The target is a helix-turn-helix domain-containing protein from Streptomyces.

Target sequence: MPTRDSLRPSGGTVCEHRWVSVDGLAEELQIPKSTIYGWKSRGLGPRWTRVGKHLRARRSDVDTWLNSLTRGAAR

Starting antibody Fv, with heavy (HC) and light (LC) chains each numbered sequentially: VH: QVQLVQSGAEVKKPGSSVKVSCKASGYVLALFAMSWVRQAPGQGLEYLGYILPYYDDWNYNDKFKGRVTITADKSTSTAYMELSSLRSEDTAVYYCARGEDSDEPVSLKVWGQGTMVTVSS VL: DVVMTQSPLSLPVTLGQPASISCRSSQSLVDSNGDTLLYWFQQRPGQSPRRLIYKASNRASGVPDRFSGSGSGTDFTLKISRVEAEDVGVYYCMQAIQKQPTFGQGTKLEIK

Folding the sequences together gives this model.
Amino acid sequence: MPTRDSLRPSGGTVCEHRWVSVDGLAEELQIPKSTIYGWKSRGLGPRWTRVGKHLRARRSDVDTWLNSLTRGAAR
Amino acid sequence: QVQLVQSGAEVKKPGSSVKVSCKASGYVLALFAMSWVRQAPGQGLEYLGYILPYYDDWNYNDKFKGRVTITADKSTSTAYMELSSLRSEDTAVYYCARGEDSDEPVSLKVWGQGTMVTVSS
Amino acid sequence: DVVMTQSPLSLPVTLGQPASISCRSSQSLVDSNGDTLLYWFQQRPGQSPRRLIYKASNRASGVPDRFSGSGSGTDFTLKISRVEAEDVGVYYCMQAIQKQPTFGQGTKLEIK
């Protein structure tokens, strides 16, 4: 029978598997939330998921999308 | 902290080309337009054009079309402006400047330190 | 092209006194959203330009409240309520109604 202690990482730091909010991404990228919502409506930006009443993105999905923005030349 | 750091001064002969770099830090270069503006000695400001990589959007001032090329390298977070067929009238300080966001690409919120380009024989 | 005309081109002013710079455009700078795409920049001696005012009347972050912008349509004004020594430099207006922005000629503010 699992206990509450069996669910915690042994000897480690807090897990970084977190959800990113629209507000959080806007702050991270230094853009208004309206730009992010515009991306979503156009099929751009990171993948979003509804968690309850809120839009959230997995940190891993944000990072995958950010990495695509740091490759290659433009023009 | 958003910063734009430009390459150093250049002395060029007429007929040659110059390529000025603008290293961006503190933000994701691809998501914002990068503009180029020049200023001849003792004179006013003149807009050259912009690039906005995420949307594959760019525009050049018609006065310079055919001679100016604006590019970006997303992996080094660096924008470039190349001006070909240089003339003495192209002697100026060249600035890079970043807009607020994609909706206001030419608001010119953050400026680089400038790069002096001197064209002389 | 949209022509931007500044006056005066040279503005000597006494410390502590107000200053006013005029900018006129050859066309309306109001876009389809009702925004007025007029911007003011300050260039101190030996420095890069910096943005003072965006969309005609909004002060950029870090700009002292003695700076204000006003006007609509084609006539615009930058005011400095009390000129300080650090305000010496050249002031430019710029239109962004077109994809190729244009600047006014500049107004050189000097302390007399």
């Amino acid at each position: 029978m699992p206990t509450r202690d069996s669910l915690r990482p042994s000897g480690g730091t807090v897990c970084e598997h977190r959800w990113v909010s629209v507000d959080g991404l806007a702050e991270e990228l230094q853009i208004p939330k309206s730009t992010i919502y515009g991306w979503k409506s156009r099929g751009l930006g990171p993948r979003w998921t509804r968690v309850g009443k809120h839009l959230r993105a997995r940190r891993s999905d944000v990072d995958t999308w950010l990495n695509s923005l740091t490759r290659g030349a433009a023009r | 902290q958003v910063q734009l750091v430009q390459s150093g001064a250049e002395v060029k002969k007429p007929g040659s080309s110059v390529k000025v770099s603008c290293k961006a830090s503190g933000y994701v270069l691809a998501l914002f337009a990068m503009s180029w503006v020049r200023q001849a000695p003792g004179q006013g400001l003149e807009y050259l054009g912009y690039i906005l990589p995420y949307y594959d959007d760019w525009n050049y001032n018609d006065k310079f079309k055919g001679r100016v090329t604006i590019t970006a390298d997303k992996s080094t977070s660096t924008a470039y402006m190349e001006l070909s067929s240089l003339r003495s009238e192209d002697t100026a300080v060249y600035y890079c400047a970043r807009g607020e966001d994609s909706d206001e690409p030419v608001s010119l919120k953050v400026w680089g330190q400038g790069t002096m380009v001197t064209v002389s024989s | 092209d949209v022509v931007m005309t500044q006056s005066p081109l040279s503005l000597p002013v006494t410390l502590g006194q107000p200053a006013s710079i005029s900018c006129r455009s050859s066309q309306s700078l109001v876009d389809s959203n009702g925004d007025t795409l007029l911007y003011w920049f300050q260039q101190r001696p030996g420095q890069s330009p910096r943005r003072l005012i965006y969309k005609a009347s909004n002060r950029a972050s870090g700009v002292p409240d003695r700076f204000s912008g006003s006007g609509s349509g084609t006539d615009f004004t930058l005011k400095i309520s009390r000129v300080e020594a650090e305000d010496v430099g050249v002031y430019y207006c710029m239109q962004a109604i077109q994809k190729q922005p244009t600047f006014g000629q500049g107004t050189k503010l000097e302390i007399k």

All structures and outcomes here are computed predictions, and none has been tested by experiment.

## Variant 1

Q: The backbone of HC G26 hydrogen-bonds to target Q30. What does HC G26→Q do?

A: Predicted affinity decreases sharply against the starting design, our first reference. The glutamine holds no lasting contact, and the hydrogen bond is gone. This loop may need glycine's small size or backbone freedom.

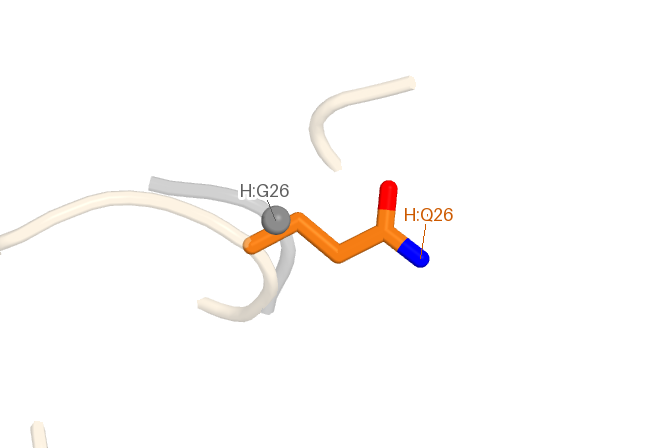
HC G26→Q, with the old residue gray and the new orange; target residues, blue in close-ups, are too distant to appear. Only one of the repeated predictions is pictured each time, with dashes for its possible hydrogen bonds; the text follows the consensus of the predictions, so the two can differ.

## Variant 2

Q: HC L31 sits against target L29, W39, W65 and L69, and HC W58 against target R75. What follows from HC L31→V with W58→Y?

A: The predicted effect is negative. Valine reaches only target W39, and tyrosine lets go of R75. Both smaller side chains cover less of the target, so either could be responsible.

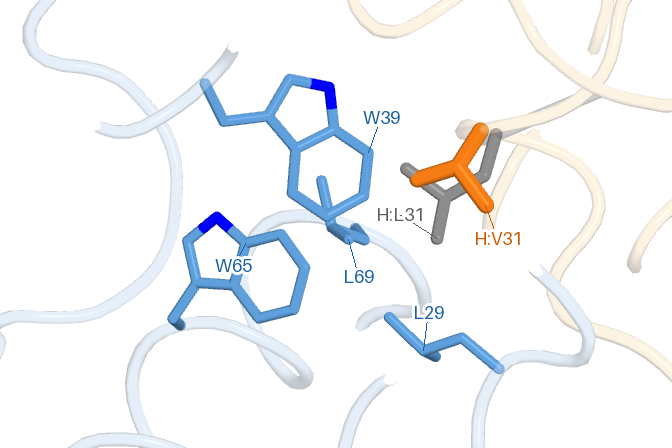
HC L31→V with target L29, W39, W65 and L69.

## Variant 3

Q: HC Y54 contacts target W39, L44, W65 and L69, and hydrogen-bonds to W65 and the G45 backbone. How does HC Y54→F fare?

A: Predicted affinity is essentially unchanged, and the reference stays. Phenylalanine loses both hydrogen bonds but keeps the packing, suggesting that the ring matters more than the hydroxyl.

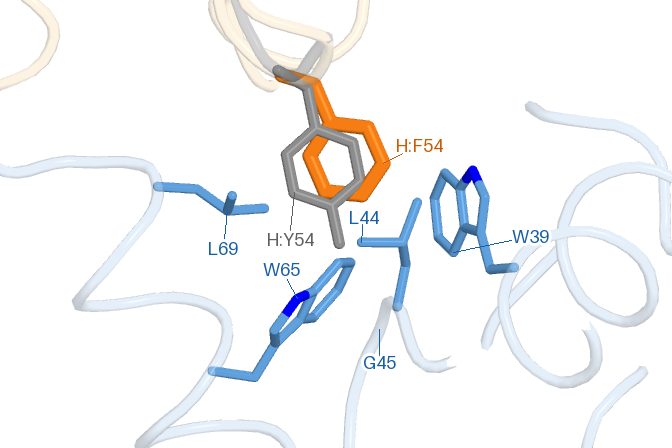
HC Y54→F with target W39, L44, G45, W65 and L69.

## Variant 4

Q: HC V28 rests on target L69. What about HC V28→I?

A: The predicted effect is neutral, so valine stays. Isoleucine meets the same leucine, and its extra carbon apparently adds little.

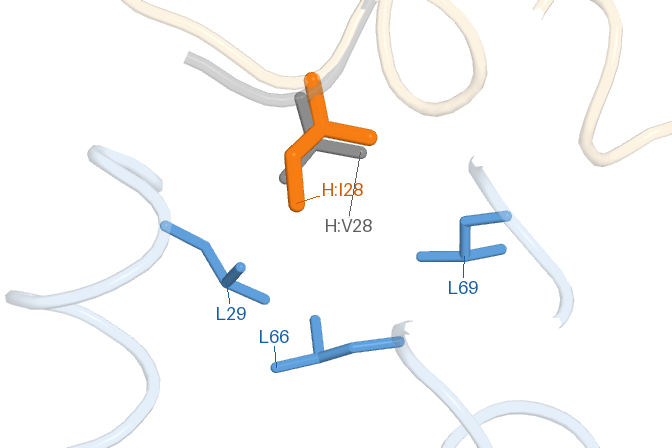
HC V28→I beside target L29, L66 and L69.

## Variant 5

Q: HC Y54 lies in the hydrophobic patch around target W39, and HC W58 against target R75. What happens with HC Y54→L and W58→L?

A: Predicted affinity decreases. HC L54 retains only target W39 and L44, HC L58 loses R75, and hydrogen bonds from HC Y55 and Y60 also disappear. Leucine probably cannot replace a broad aromatic face, though the two substitutions are not tested separately.

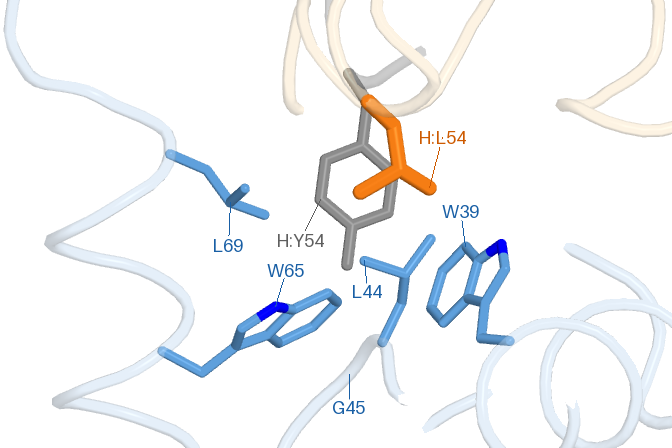
HC Y54→L with target W39, L44, G45, W65 and L69.

## Variant 6

Q: HC G26 bonds to target Q30, and HC Y54 to target G45 and W65. What comes of pairing HC G26→A with Y54→F?

A: The predicted effect is strongly negative. Alanine keeps the backbone bond and phenylalanine keeps the packing, so the contacts do not explain the drop. Since Y54→F alone is neutral, suspicion falls on alanine: even a methyl group may strain this loop.

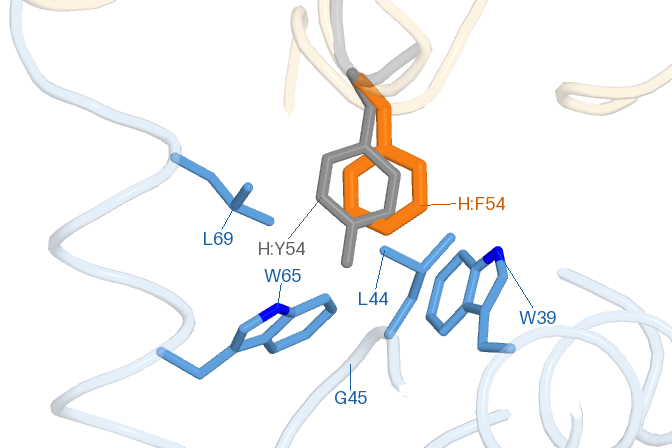
HC Y54→F among target W39, L44, G45, W65 and L69.

## Variant 7

Q: HC Y54 spans the hydrophobic patch, while HC R98 grazes target Q30. How do HC Y54→I and R98→S compare with the reference?

A: Predicted affinity decreases steeply. Isoleucine touches only target W39, serine has no stable partner, and HC G26 loses its bond. New hydrogen bonds from HC Y55 to target R42 and HC S102 to target W39 do not compensate. Lost aromatic packing and altered loop support may both contribute.

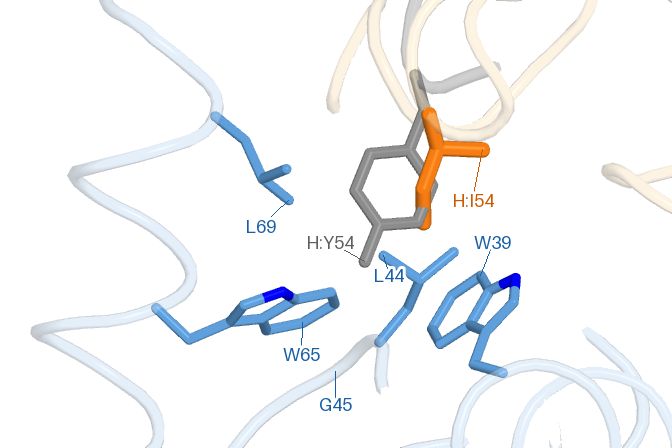
HC Y54→I with target W39, L44, G45, W65 and L69.

## Variant 8

Q: Neither HC L29 nor LC N33 consistently touches the target. What should we expect from HC L29→F with LC N33→K?

A: Predicted affinity increases, and this variant becomes the reference. Neither new residue engages the target, so contacts offer no explanation. Phenylalanine might brace its loop from within, but neither substitution can be credited alone.

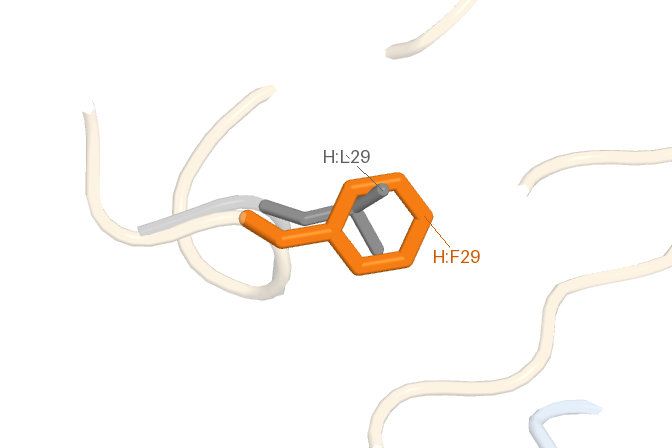
HC L29→F, with no target residue near enough to draw.

## Variant 9

Q: HC E104 has no regular target partner. What does HC E104→D change?

A: Predicted affinity holds level, and glutamate is kept. Aspartate also stays off the target and carries the same charge, which probably makes the shortening unimportant.

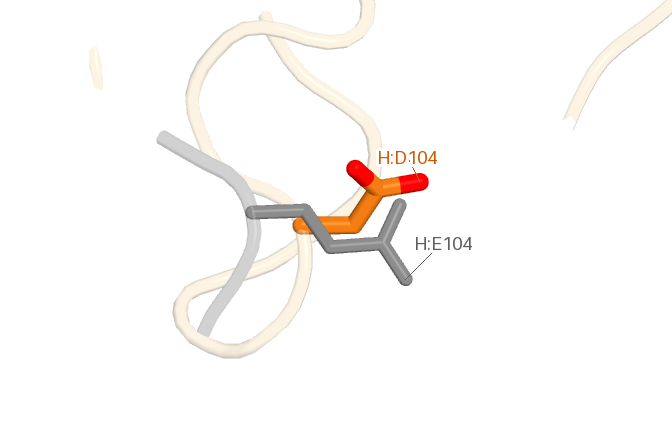
HC E104→D, with no target residue in range.

## Variant 10

Q: HC L31 contacts target L29, W39, W65 and L69, and HC D101 meets target P32. Where do HC L31→V and D101→I lead?

A: To a large decrease in predicted affinity. Valine again keeps only target W39, while isoleucine contacts P32 and adds T35. Both variants carrying HC V31 fall behind, suggesting that leucine's reach matters, although removing the aspartate's charge may also cost something.

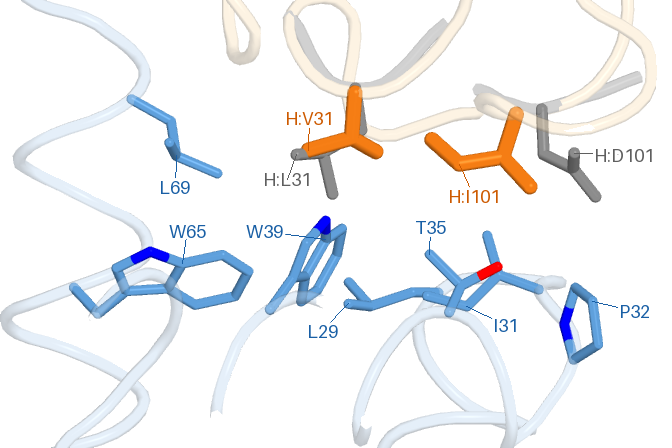
HC L31→V and D101→I with target L29, I31, P32, T35, W39, W65 and L69.

## Variant 11

Q: HC Y27 brushes target Q30, and HC A30 just reaches target L69. What is the effect of HC Y27→G with A30→I?

A: The predicted effect is negative by a wide margin. Isoleucine settles against target L69, but HC G26, L31 and I51 lose target Q30, L29 and A74, respectively. Glycine may loosen the loop, or the bulkier isoleucine may displace it.

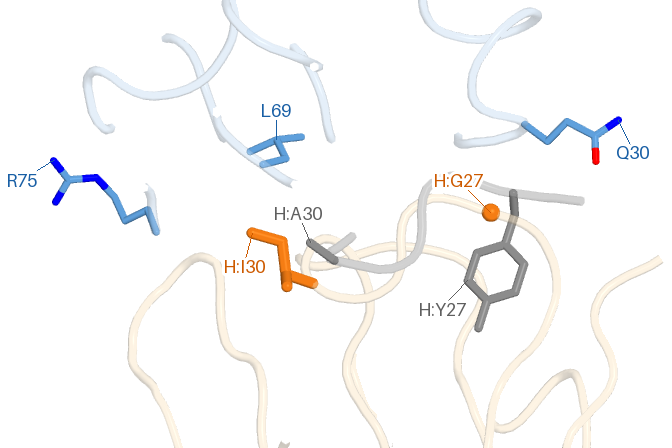
HC Y27→G and A30→I with target Q30, L69 and R75.

## Variant 12

Q: HC I51 lies against target A74 and R75, while HC V106 makes no persistent contact. How do HC I51→Y and V106→L perform?

A: The predicted effect is positive, and both enter the reference. Tyrosine keeps the same partners, and leucine stays off the target. Elsewhere, HC D101 gains target I31 and HC D103 packs against and hydrogen-bonds to target T35, while HC P53 loses target A74. The third HC binding loop may sit more favorably, through either substitution.

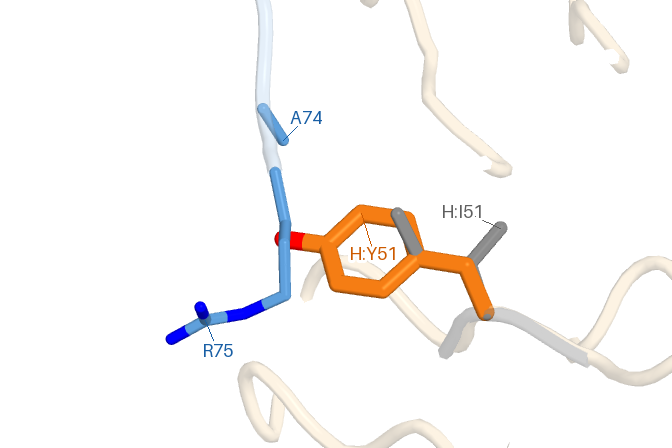
HC I51→Y beside target A74 and R75.

## Variant 13

Q: HC Y51 now meets target A74 and R75. What if we make HC Y51→W?

A: Predicted affinity stays about the same, and tyrosine remains. Tryptophan touches the same residues, so the target's tail seems to tolerate a larger ring without rewarding it.

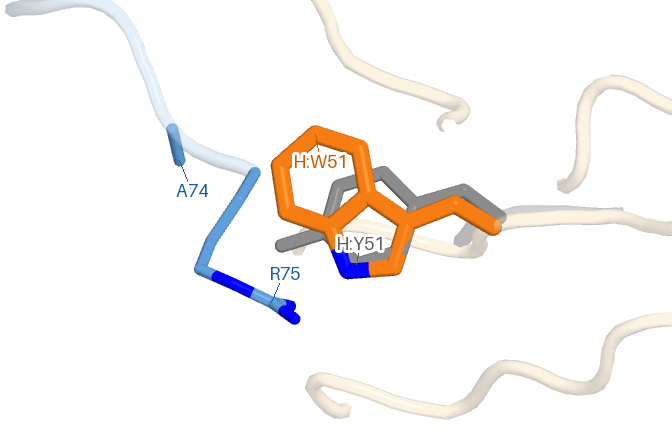
HC Y51→W beside target A74 and R75.

## Variant 14

Q: HC G26 bonds to target Q30, and HC F32 now contacts target Q30 and I31. What results from HC G26→R with F32→L?

A: Predicted affinity decreases greatly. Arginine only skims target T70, leucine loses both partners, and HC V28, L31 and D101 each shed a contact. This fits a need for glycine at HC position 26, though the missing ring may contribute too.

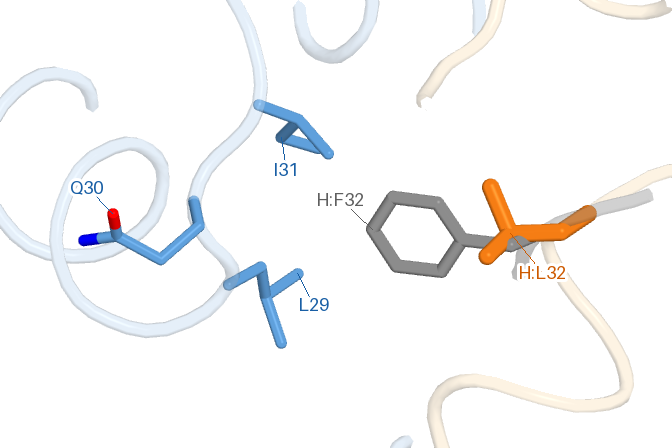
HC F32→L with target L29, Q30 and I31.

## Variant 15

Q: HC F32 leans on target Q30 and I31, and HC D103 hydrogen-bonds to target T35. What do HC F32→N and D103→R bring?

A: The predicted effect is heavily negative. Neither new residue holds on to the target, and HC G26 loses its bond. Polar asparagine is probably a poor partner for target I31, and arginine's side chain cannot accept a hydrogen bond as aspartate's can. Their shares of the loss are unknown.

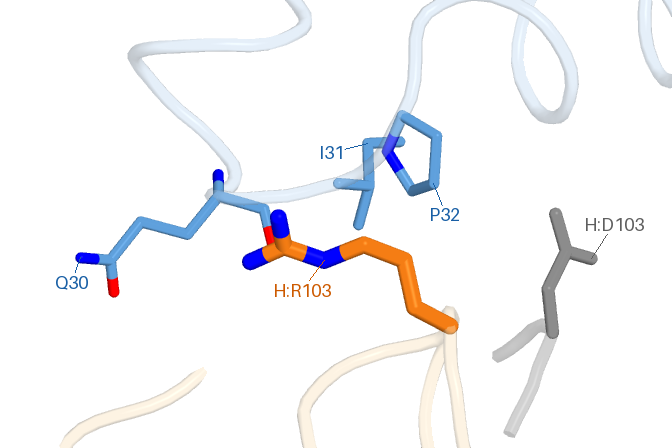
HC D103→R near target Q30, I31 and P32, with the old binder overlaid on the new pose.

## Variant 16

Q: HC S102 lightly touches target T35 and W39. How does HC S102→P turn out?

A: Predicted affinity increases, and proline joins the reference. It nestles against target I31, T35 and W39, while HC D101 gives up its contact with I31. The nonpolar ring probably suits this surface better than serine's hydroxyl, and may also stiffen the loop.

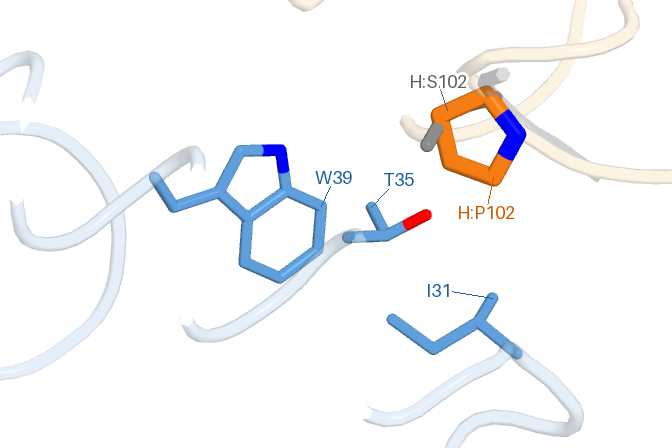
HC S102→P with target I31, T35 and W39.

## What the predictions favor

Variant 16 is the best design overall, with predicted affinity far above the start. It carries HC L29→F, I51→Y, S102→P and V106→L, plus LC N33→K.

Its sequence: VH: QVQLVQSGAEVKKPGSSVKVSCKASGYVFALFAMSWVRQAPGQGLEYLGYYLPYYDDWNYNDKFKGRVTITADKSTSTAYMELSSLRSEDTAVYYCARGEDPDEPLSLKVWGQGTMVTVSS VL: DVVMTQSPLSLPVTLGQPASISCRSSQSLVDSKGDTLLYWFQQRPGQSPRRLIYKASNRASGVPDRFSGSGSGTDFTLKISRVEAEDVGVYYCMQAIQKQPTFGQGTKLEIK

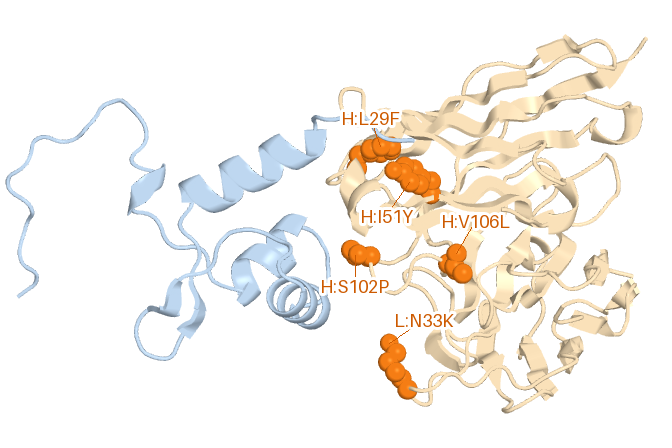
The final complex, with the target pale blue, the binder pale orange and side chains that differ from the start as orange spheres.

The predictions favor covering the target's hydrophobic patch around W39, W65 and L69 with leucine at HC 31 and an aromatic ring, tyrosine or phenylalanine, at HC 54. Around target I31 and T35, they favor HC F32, P102 and a hydrogen-bonding D103, though only proline's benefit is isolated. The target's tail rests on HC W58, framework residues including HC Y60 and K74, and HC 51, where tyrosine and tryptophan serve about equally.

Two pairs are best kept as tested: HC F29 with LC K33, and HC Y51 with HC L106. The clearest thing to avoid is replacing HC G26. Smaller side chains at HC 27, 31, 32 or 58, and aliphatic ones at HC 54, also accompany lower predicted affinity, although always alongside a second substitution.